# Variants of an antibody Fv modelled against GlpE

The target was the thiosulfate sulfurtransferase GlpE from Coxiella burnetii.

Target sequence: MMYKQISHLEAWELVKKRDIVIADVRDQDSYEEEHIANALHLSMAKLQEYSEKADKEKPVLVYCYHGISSQSVAQHLVEQGFKEVYSLIGGFETWKAHHPTSDANKN

Starting Fv, with its heavy (H:) and light (L:) chains each numbered sequentially: VH: EVQLVQSGAEVKKPGSSVKVSCKASGGTFSEFGISWVRQAPGQGLEWMGVIMQVLGIKNYAQKFQGRVTITADESTSTAYMELSSLRSEDTAVYYCARARGFNYYLAYWGQGTLVTVSS VL: NFMLTQPHSVSESPGKTVTISCTRSSGNSQPLIAQWYQQRPGSAPTTVIYEKDRRASGVPDRFSGSIDSSSNSASLTISGLKTEDEADYYCQSFDTITFGYVFGGGTKLTVL

A model of the two together, with the target as the first chain:
Amino acid sequence: MMYKQISHLEAWELVKKRDIVIADVRDQDSYEEEHIANALHLSMAKLQEYSEKADKEKPVLVYCYHGISSQSVAQHLVEQGFKEVYSLIGGFETWKAHHPTSDANKN
Amino acid sequence: EVQLVQSGAEVKKPGSSVKVSCKASGGTFSEFGISWVRQAPGQGLEWMGVIMQVLGIKNYAQKFQGRVTITADESTSTAYMELSSLRSEDTAVYYCARARGFNYYLAYWGQGTLVTVSS
Amino acid sequence: NFMLTQPHSVSESPGKTVTISCTRSSGNSQPLIAQWYQQRPGSAPTTVIYEKDRRASGVPDRFSGSIDSSSNSASLTISGLKTEDEADYYCQSFDTITFGYVFGGGTKLTVL
Repeated sequence: MMYKQISHLEAWELVKKRDIVIADVRDQDSYEEEHIANALHLSMAKLQEYSEKADKEKPVLVYCYHGISSQSVAQHLVEQGFKEVYSLIGGFETWKAHHPTSDANKN
Repeated sequence: EVQLVQSGAEVKKPGSSVKVSCKASGGTFSEFGISWVRQAPGQGLEWMGVIMQVLGIKNYAQKFQGRVTITADESTSTAYMELSSLRSEDTAVYYCARARGFNYYLAYWGQGTLVTVSS
Repeated sequence: NFMLTQPHSVSESPGKTVTISCTRSSGNSQPLIAQWYQQRPGSAPTTVIYEKDRRASGVPDRFSGSIDSSSNSASLTISGLKTEDEADYYCQSFDTITFGYVFGGGTKLTVL
């Protein structure tokens, strides 16, 4: 019914323990520069297709730059029938200071 | 690249309504939200409302609830803002503006539409 | 709803540095994330800074943005001031409770 806001620490435990989708809703250029390890880019153009084709039983962690706009996308996914949706508190800017990213030299 | 072109200036009587159009080009209309922001002469920017059809969002600033209607027509890539029960205080330049992706900043702005409400 | 307060005007000489403040009213616990717009007379606003400290495309690196959580404020800093920087500057943030955009009152920058 509702998404949950979770901390970067809770999100890290979730990523380690579960098979989840990590959805980056930032701009394409920012995703290409650096993103959460194994995240997919979920642009506005891709959102409808993702919502129609994705396994809605699989958990989804949504993140943006700072954890504000990801809340709206997370709420939308819940409304589209996704069963377990999270929004990352602090976004990528908090995550990159603590956890693995697409930059293999930092991991 | 992305352009927002608004309808022309209007002169209105108090108590009437105005409907301003905002045609988007250089992108897919369904991929963005449109906000409306006004600026009275010598004053600052005042947000009126947003429509973001991809997320099913339509929301208005409390000050304009009941007087403003924001709509969009995907087939013409055009958004509309209608403000009813006009008063002299509604004299302003009305801008449409668009976020980039899901962001909460206004990356692209229309040229503005002057609406003058005179008795 | 929260409010964003900016100084009405600031001035500084060419080549110097100016900082324009934007303070959010108390009572909001969400992180403060600010955007900054420049507006010249007779023109629509243009984006300078978004998502706290990211420069919009084509904006010189002498423009920078920052957040000070302890004072609940955002700042736009312009170094190496040029006469072309003379404009009105607006901060803006987003209120997740009301799902609405909030603008500061604007700051007139004069380059003397």

All structures and effects were computed rather than measured, each effect coming from a comparison of predicted interfaces.

## CDR-H2, CDR-H3 and CDR-L1

The first design carried H:I57R, at a CDR-H2 isoleucine with no consistent target contact. Predicted binding was slightly weaker than for the starting Fv, which was retained. The arginine formed a salt bridge with target Glu79, but H:Arg100 lost its hold on target Asp27 and Asp29, which may have outweighed the gain.

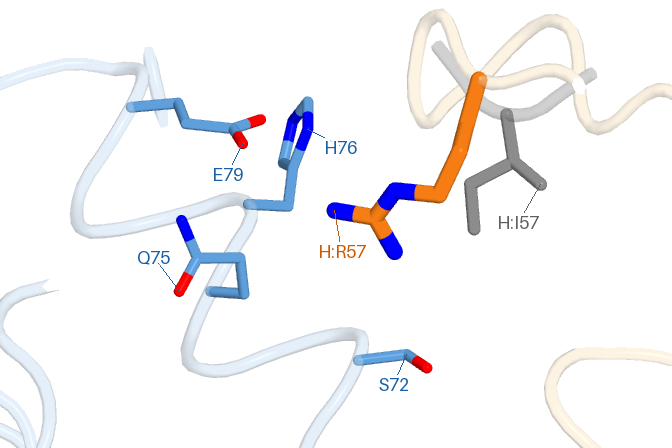
H:I57R near target His76 and Glu79, with the old side chain gray, the new one orange and target residues blue. In every panel, a dashed line is a polar contact in that particular model; the text goes by what most predictions agree on, which may be fewer bonds.

H:Y104F removed the hydroxyl from a CDR-H3 tyrosine that lay against target Ile68 and Ser69 and hydrogen-bonded to Ser72. The predicted effect was neutral, and tyrosine stayed. Phenylalanine preserved both packing contacts, suggesting that the ring mattered more than the hydrogen bond.

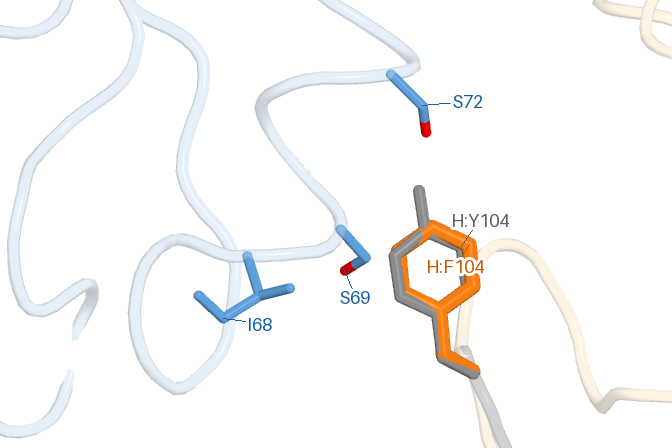
H:Y104F with target Ile68, Ser69 and Ser72.

In CDR-L1, L:I33V shortened a side chain resting on target His66. Predicted binding was slightly stronger, making this the best design so far. Valine met the same histidine, and the contacts did not explain the gain.

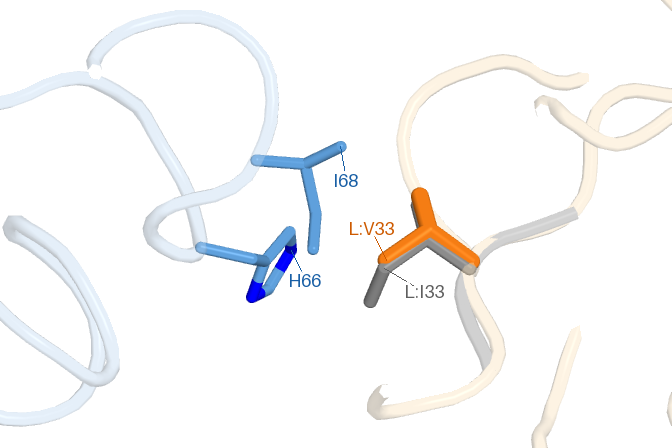
L:I33V beside target His66 and Ile68.

H:F102L altered the CDR-H3 residue nestled among target Val25, Ser43, Met44, Leu47 and Val73. By the model, this design was far less likely to bind, and it was dropped. It could not be placed reliably on the target, so its contacts were unknown. Leucine probably lacked the bulk and flat face to fill this largely hydrophobic site.

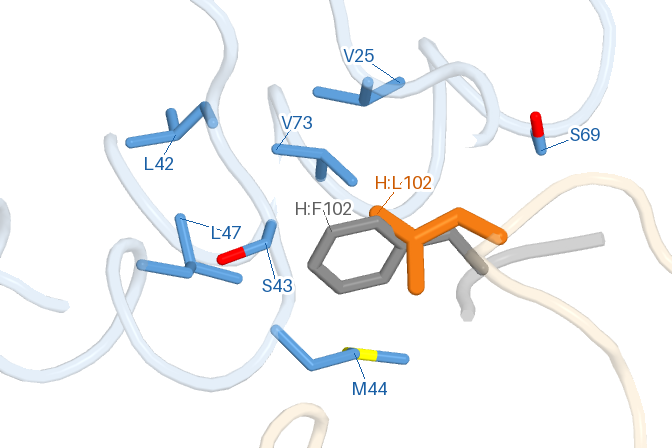
H:F102L among target Val25, Ser43, Met44, Leu47 and Val73.

## Around target Met44 and Ser72

H:E31F replaced a CDR-H1 glutamate that leaned on target Met44 in the best design so far. The predicted effect was negative, so glutamate remained. The new ring only grazed Met44, although neighbouring H:Phe32 now packed there. H:Arg100 and H:Asn103 both lost contact with target Asp27, so the added bulk may have disturbed CDR-H3.

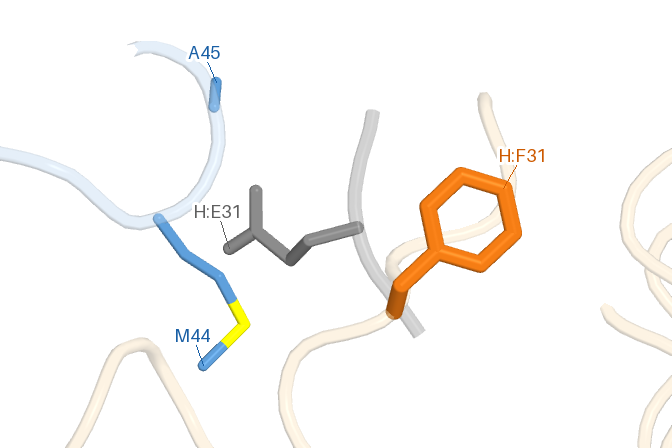
H:E31F beside target Met44 and Ala45.

L:F99E put a charge in CDR-L3, where phenylalanine had only brushed target Ser72. Predicted binding was about the same, and the mutation was not kept. Glutamate found no lasting partner, consistent with a peripheral position. Contacts gained elsewhere, including a hydrogen bond from L:Gln30 to target Gln71, brought no net benefit.

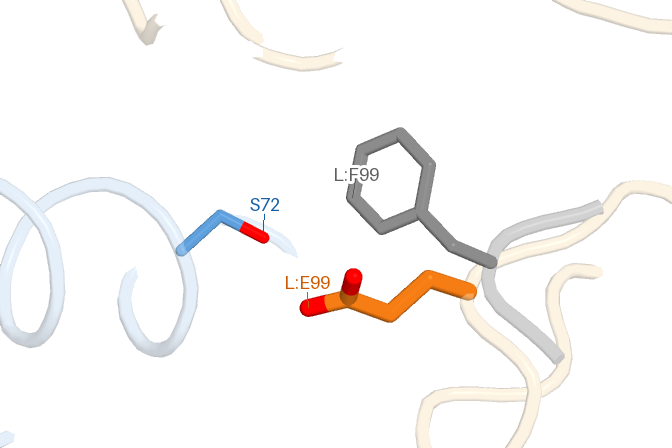
L:F99E near target Ser72.

H:L55F enlarged a CDR-H2 leucine lying against target His76. The model found this design about as likely to bind, and leucine stayed. The ring reached target Ser72 and Val73 as well as His76, but wider coverage of this helix apparently added little.

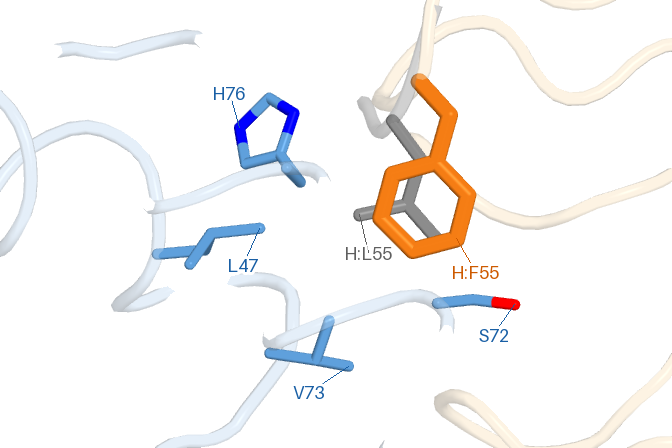
H:L55F with target Ser72, Val73 and His76.

## CDR-H3 at target Asp27

H:R100K exchanged an arginine that packed against target Asp27 and formed salt bridges with Asp27 and Asp29. Predicted binding was weaker, and arginine was retained. Lysine made only marginal contact with Asp27, while H:Asn103 lost its bond to that residue and L:Glu51 parted from target His66. Positive charge alone seemed insufficient, perhaps because arginine's longer reach and broad guanidinium group suited these carboxylates better.

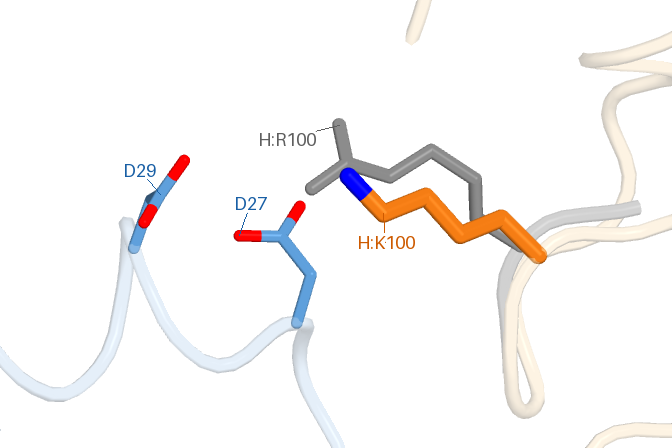
H:R100K facing target Asp27 and Asp29.

H:N103D converted an amide that hydrogen-bonded to target Asp27 into a carboxylate. This design was less likely to bind, by the model, and was set aside. The hydrogen bond gave way to two neighbouring negative charges, which presumably repelled each other.

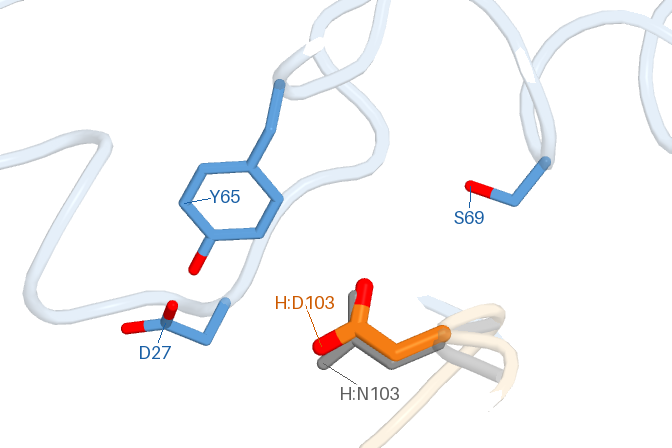
H:N103D with target Asp27, Tyr65 and Ser69.

H:N103G removed the side chain of the same asparagine, the partner of target Asp27. The predicted effect was negligible, and asparagine stayed. Glycine lightly touched target Ser69, and H:Tyr105 took up a hydrogen bond to Asp27, although H:Arg100 lost its salt bridge there. The asparagine's bond thus appeared replaceable, pointing to charge as the problem with aspartate.

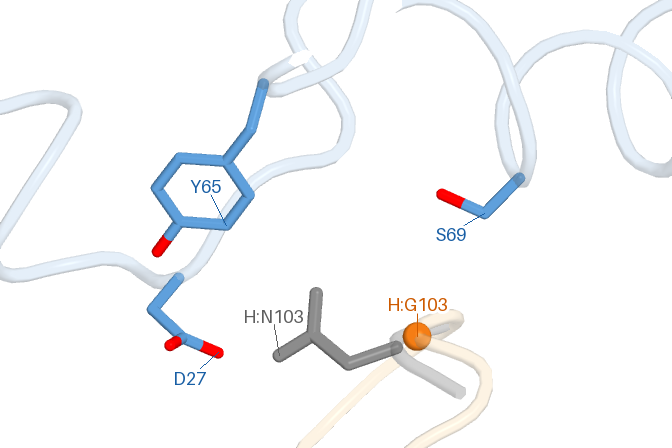
H:N103G with target Asp27, Tyr65 and Ser69.

## CDR-H1, CDR-L3 and CDR-H3

H:F32G took away a CDR-H1 ring that only skimmed target Met44. Predicted binding was stronger, and the mutation joined L:I33V in the best design so far. Glycine had equally little contact, but H:Met52 now settled against Met44. Removing the ring may have let the neighbouring loops fit more closely around that methionine.

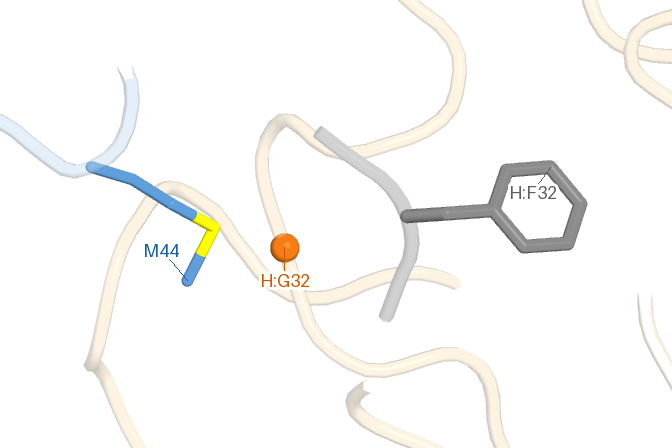
H:F32G near target Met44, with the old binder superimposed on the new pose.

L:F99Q placed a neutral amide where phenylalanine had made glancing contact with target Ser72. The predicted effect was slightly positive, and this mutation was also carried forward. Glutamine likewise scarcely reached Ser72, while L:Gln30 gained a hydrogen bond to target Gln71. That bond had also appeared with L:F99E, without benefit, so it was at most a partial explanation.

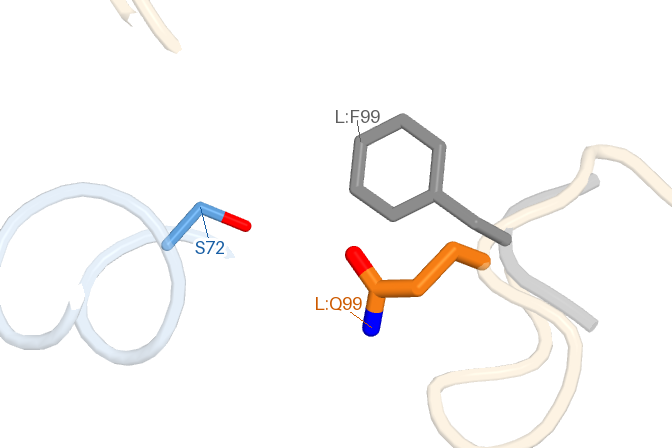
L:F99Q near target Ser72.

H:G101I added a branched side chain to a CDR-H3 glycine in faint contact with target Met44. Predicted binding was far weaker, and glycine was kept. Isoleucine packed against Met44 and new hydrogen bonds formed elsewhere, but H:Val54, H:Leu55 and L:Glu51 lost their packing against target Leu47, His76 and His66, respectively. The side chain probably acted as a wedge that shifted the Fv on the target.

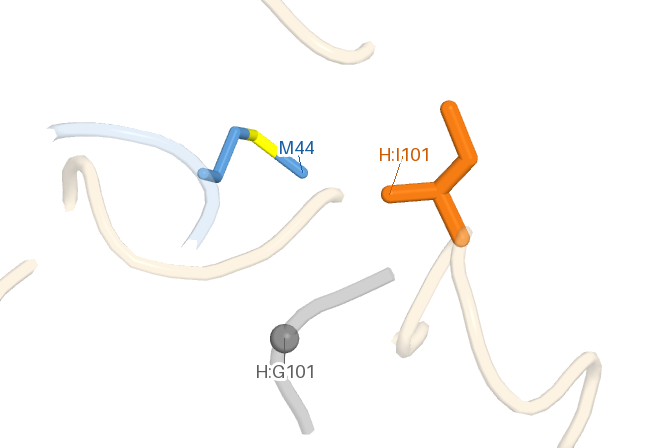
H:G101I near target Met44, with the old binder superimposed on the new pose.

## The light chain at target Tyr65 and Ile68

In CDR-L2, L:R54Q replaced an arginine that hydrogen-bonded to target Ser30 and lay along Tyr65. The predicted effect was negative, so the mutation was discarded. Glutamine lost the Ser30 bond and hardly reached Tyr65, and the bond between L:Gln30 and target Gln71 disappeared. Poorer packing against the tyrosine ring was a plausible cause.

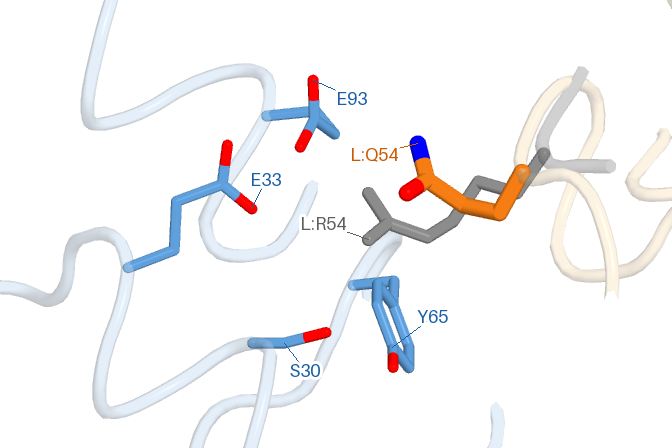
L:R54Q with target Ser30, Glu33, Tyr65 and Glu93.

L:Q30T shortened the CDR-L1 glutamine that touched target Ile68 and hydrogen-bonded to Gln71. Predicted binding hardly changed, and glutamine remained. Threonine kept only a slight contact with Ile68 and lost the bond, suggesting that neither interaction contributed much.

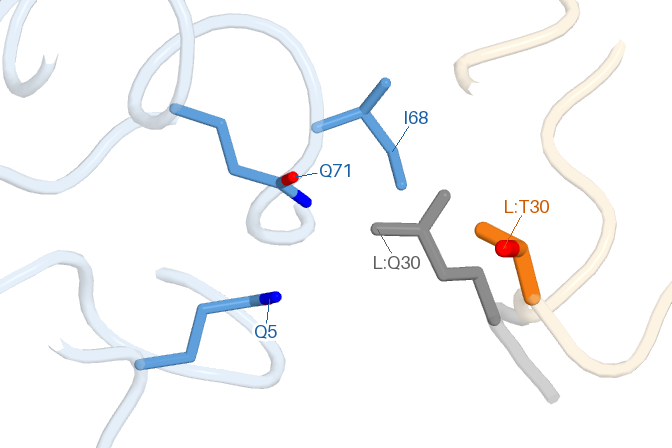
L:Q30T with target Gln5, Ile68 and Gln71.

L:R54Y substituted an aromatic ring for the arginine contacting target Ser30 and Tyr65. By the model, the design was about as likely to bind as the best design so far, which was retained. Tyrosine packed against target Tyr65 and Glu93 and hydrogen-bonded to the latter. Taken with L:R54Q, this implied that a large, flat side chain able to form a hydrogen bond mattered more than positive charge.

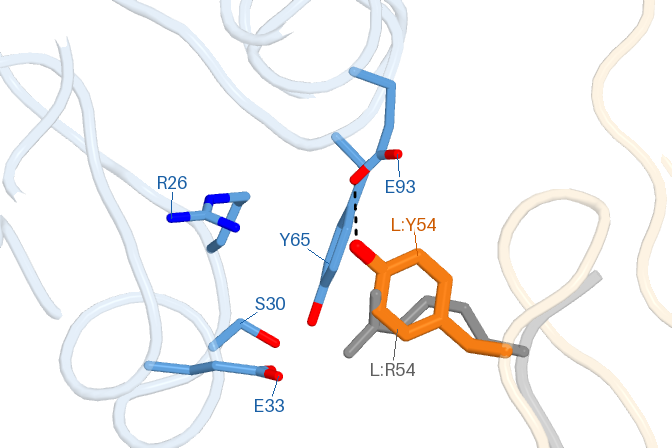
L:R54Y with target Ser30, Tyr65 and Glu93.

## CDR-H2 at target His76

H:L55Y changed the leucine that by then rested on target Ser72 and His76. The predicted effect was neutral, and the mutation was not adopted. Tyrosine extended the contact to target Val73, but H:Met52 and H:Val54 lost their packing against target Met44 and Leu47, respectively. As with phenylalanine, a ring seemed to offer no net advantage over leucine.

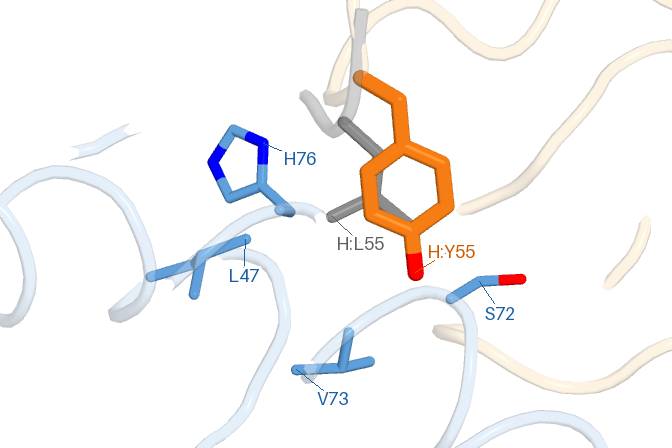
H:L55Y with target Leu47, Ser72, Val73 and His76.

## The whole interface

The best design overall carried H:F32G/L:I33V/L:F99Q. Its predicted binding was far stronger than that of the starting Fv, and its interface was modelled with confidence.

Final sequence: VH: EVQLVQSGAEVKKPGSSVKVSCKASGGTFSEGGISWVRQAPGQGLEWMGVIMQVLGIKNYAQKFQGRVTITADESTSTAYMELSSLRSEDTAVYYCARARGFNYYLAYWGQGTLVTVSS VL: NFMLTQPHSVSESPGKTVTISCTRSSGNSQPLVAQWYQQRPGSAPTTVIYEKDRRASGVPDRFSGSIDSSSNSASLTISGLKTEDEADYYCQSFDTITQGYVFGGGTKLTVL

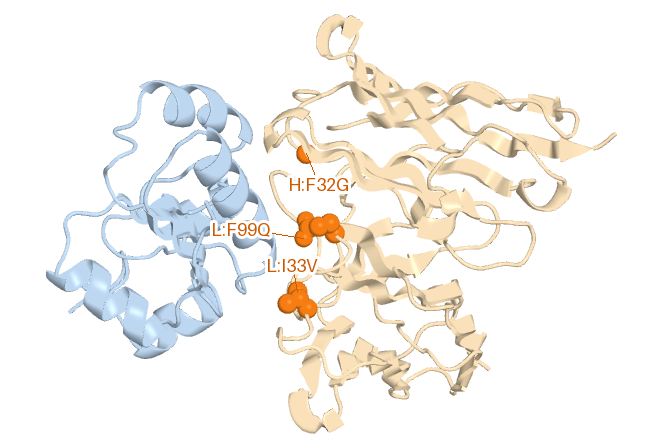
The final complex, with the target pale blue, the binder pale orange and side chains that differ from the start as orange spheres.

The predictions favored an interface built around CDR-H3. Phenylalanine at H:102 filled the hydrophobic site formed by target Val25, Met44, Leu47 and Val73, arginine at H:100 paired with target Asp27, and glycine lay between them. Either tyrosine or phenylalanine served at H:104 against target Ile68 and Ser69, and either asparagine or glycine at H:103.

Around this core, the model preferred glycine to phenylalanine at H:32 and, slightly, valine at L:33 and glutamine at L:99. Arginine or tyrosine at L:54 covered target Tyr65, and leucine or an aromatic residue at H:55 met target His76. H:Met52 and H:Val54 against target Met44, and L:Glu51 and L:Lys52 against target His66, also lined the interface but were not varied.

The changes most strongly disfavored were leucine at H:102 and the bulk of isoleucine at H:101. The predictions also argued against lysine at H:100, a negative charge at H:103, phenylalanine at H:31, glutamine at L:54 and, mildly, arginine at H:57. Overall, they favored preserving the fit around target Met44, Asp27 and Tyr65 over adding contacts at the edge.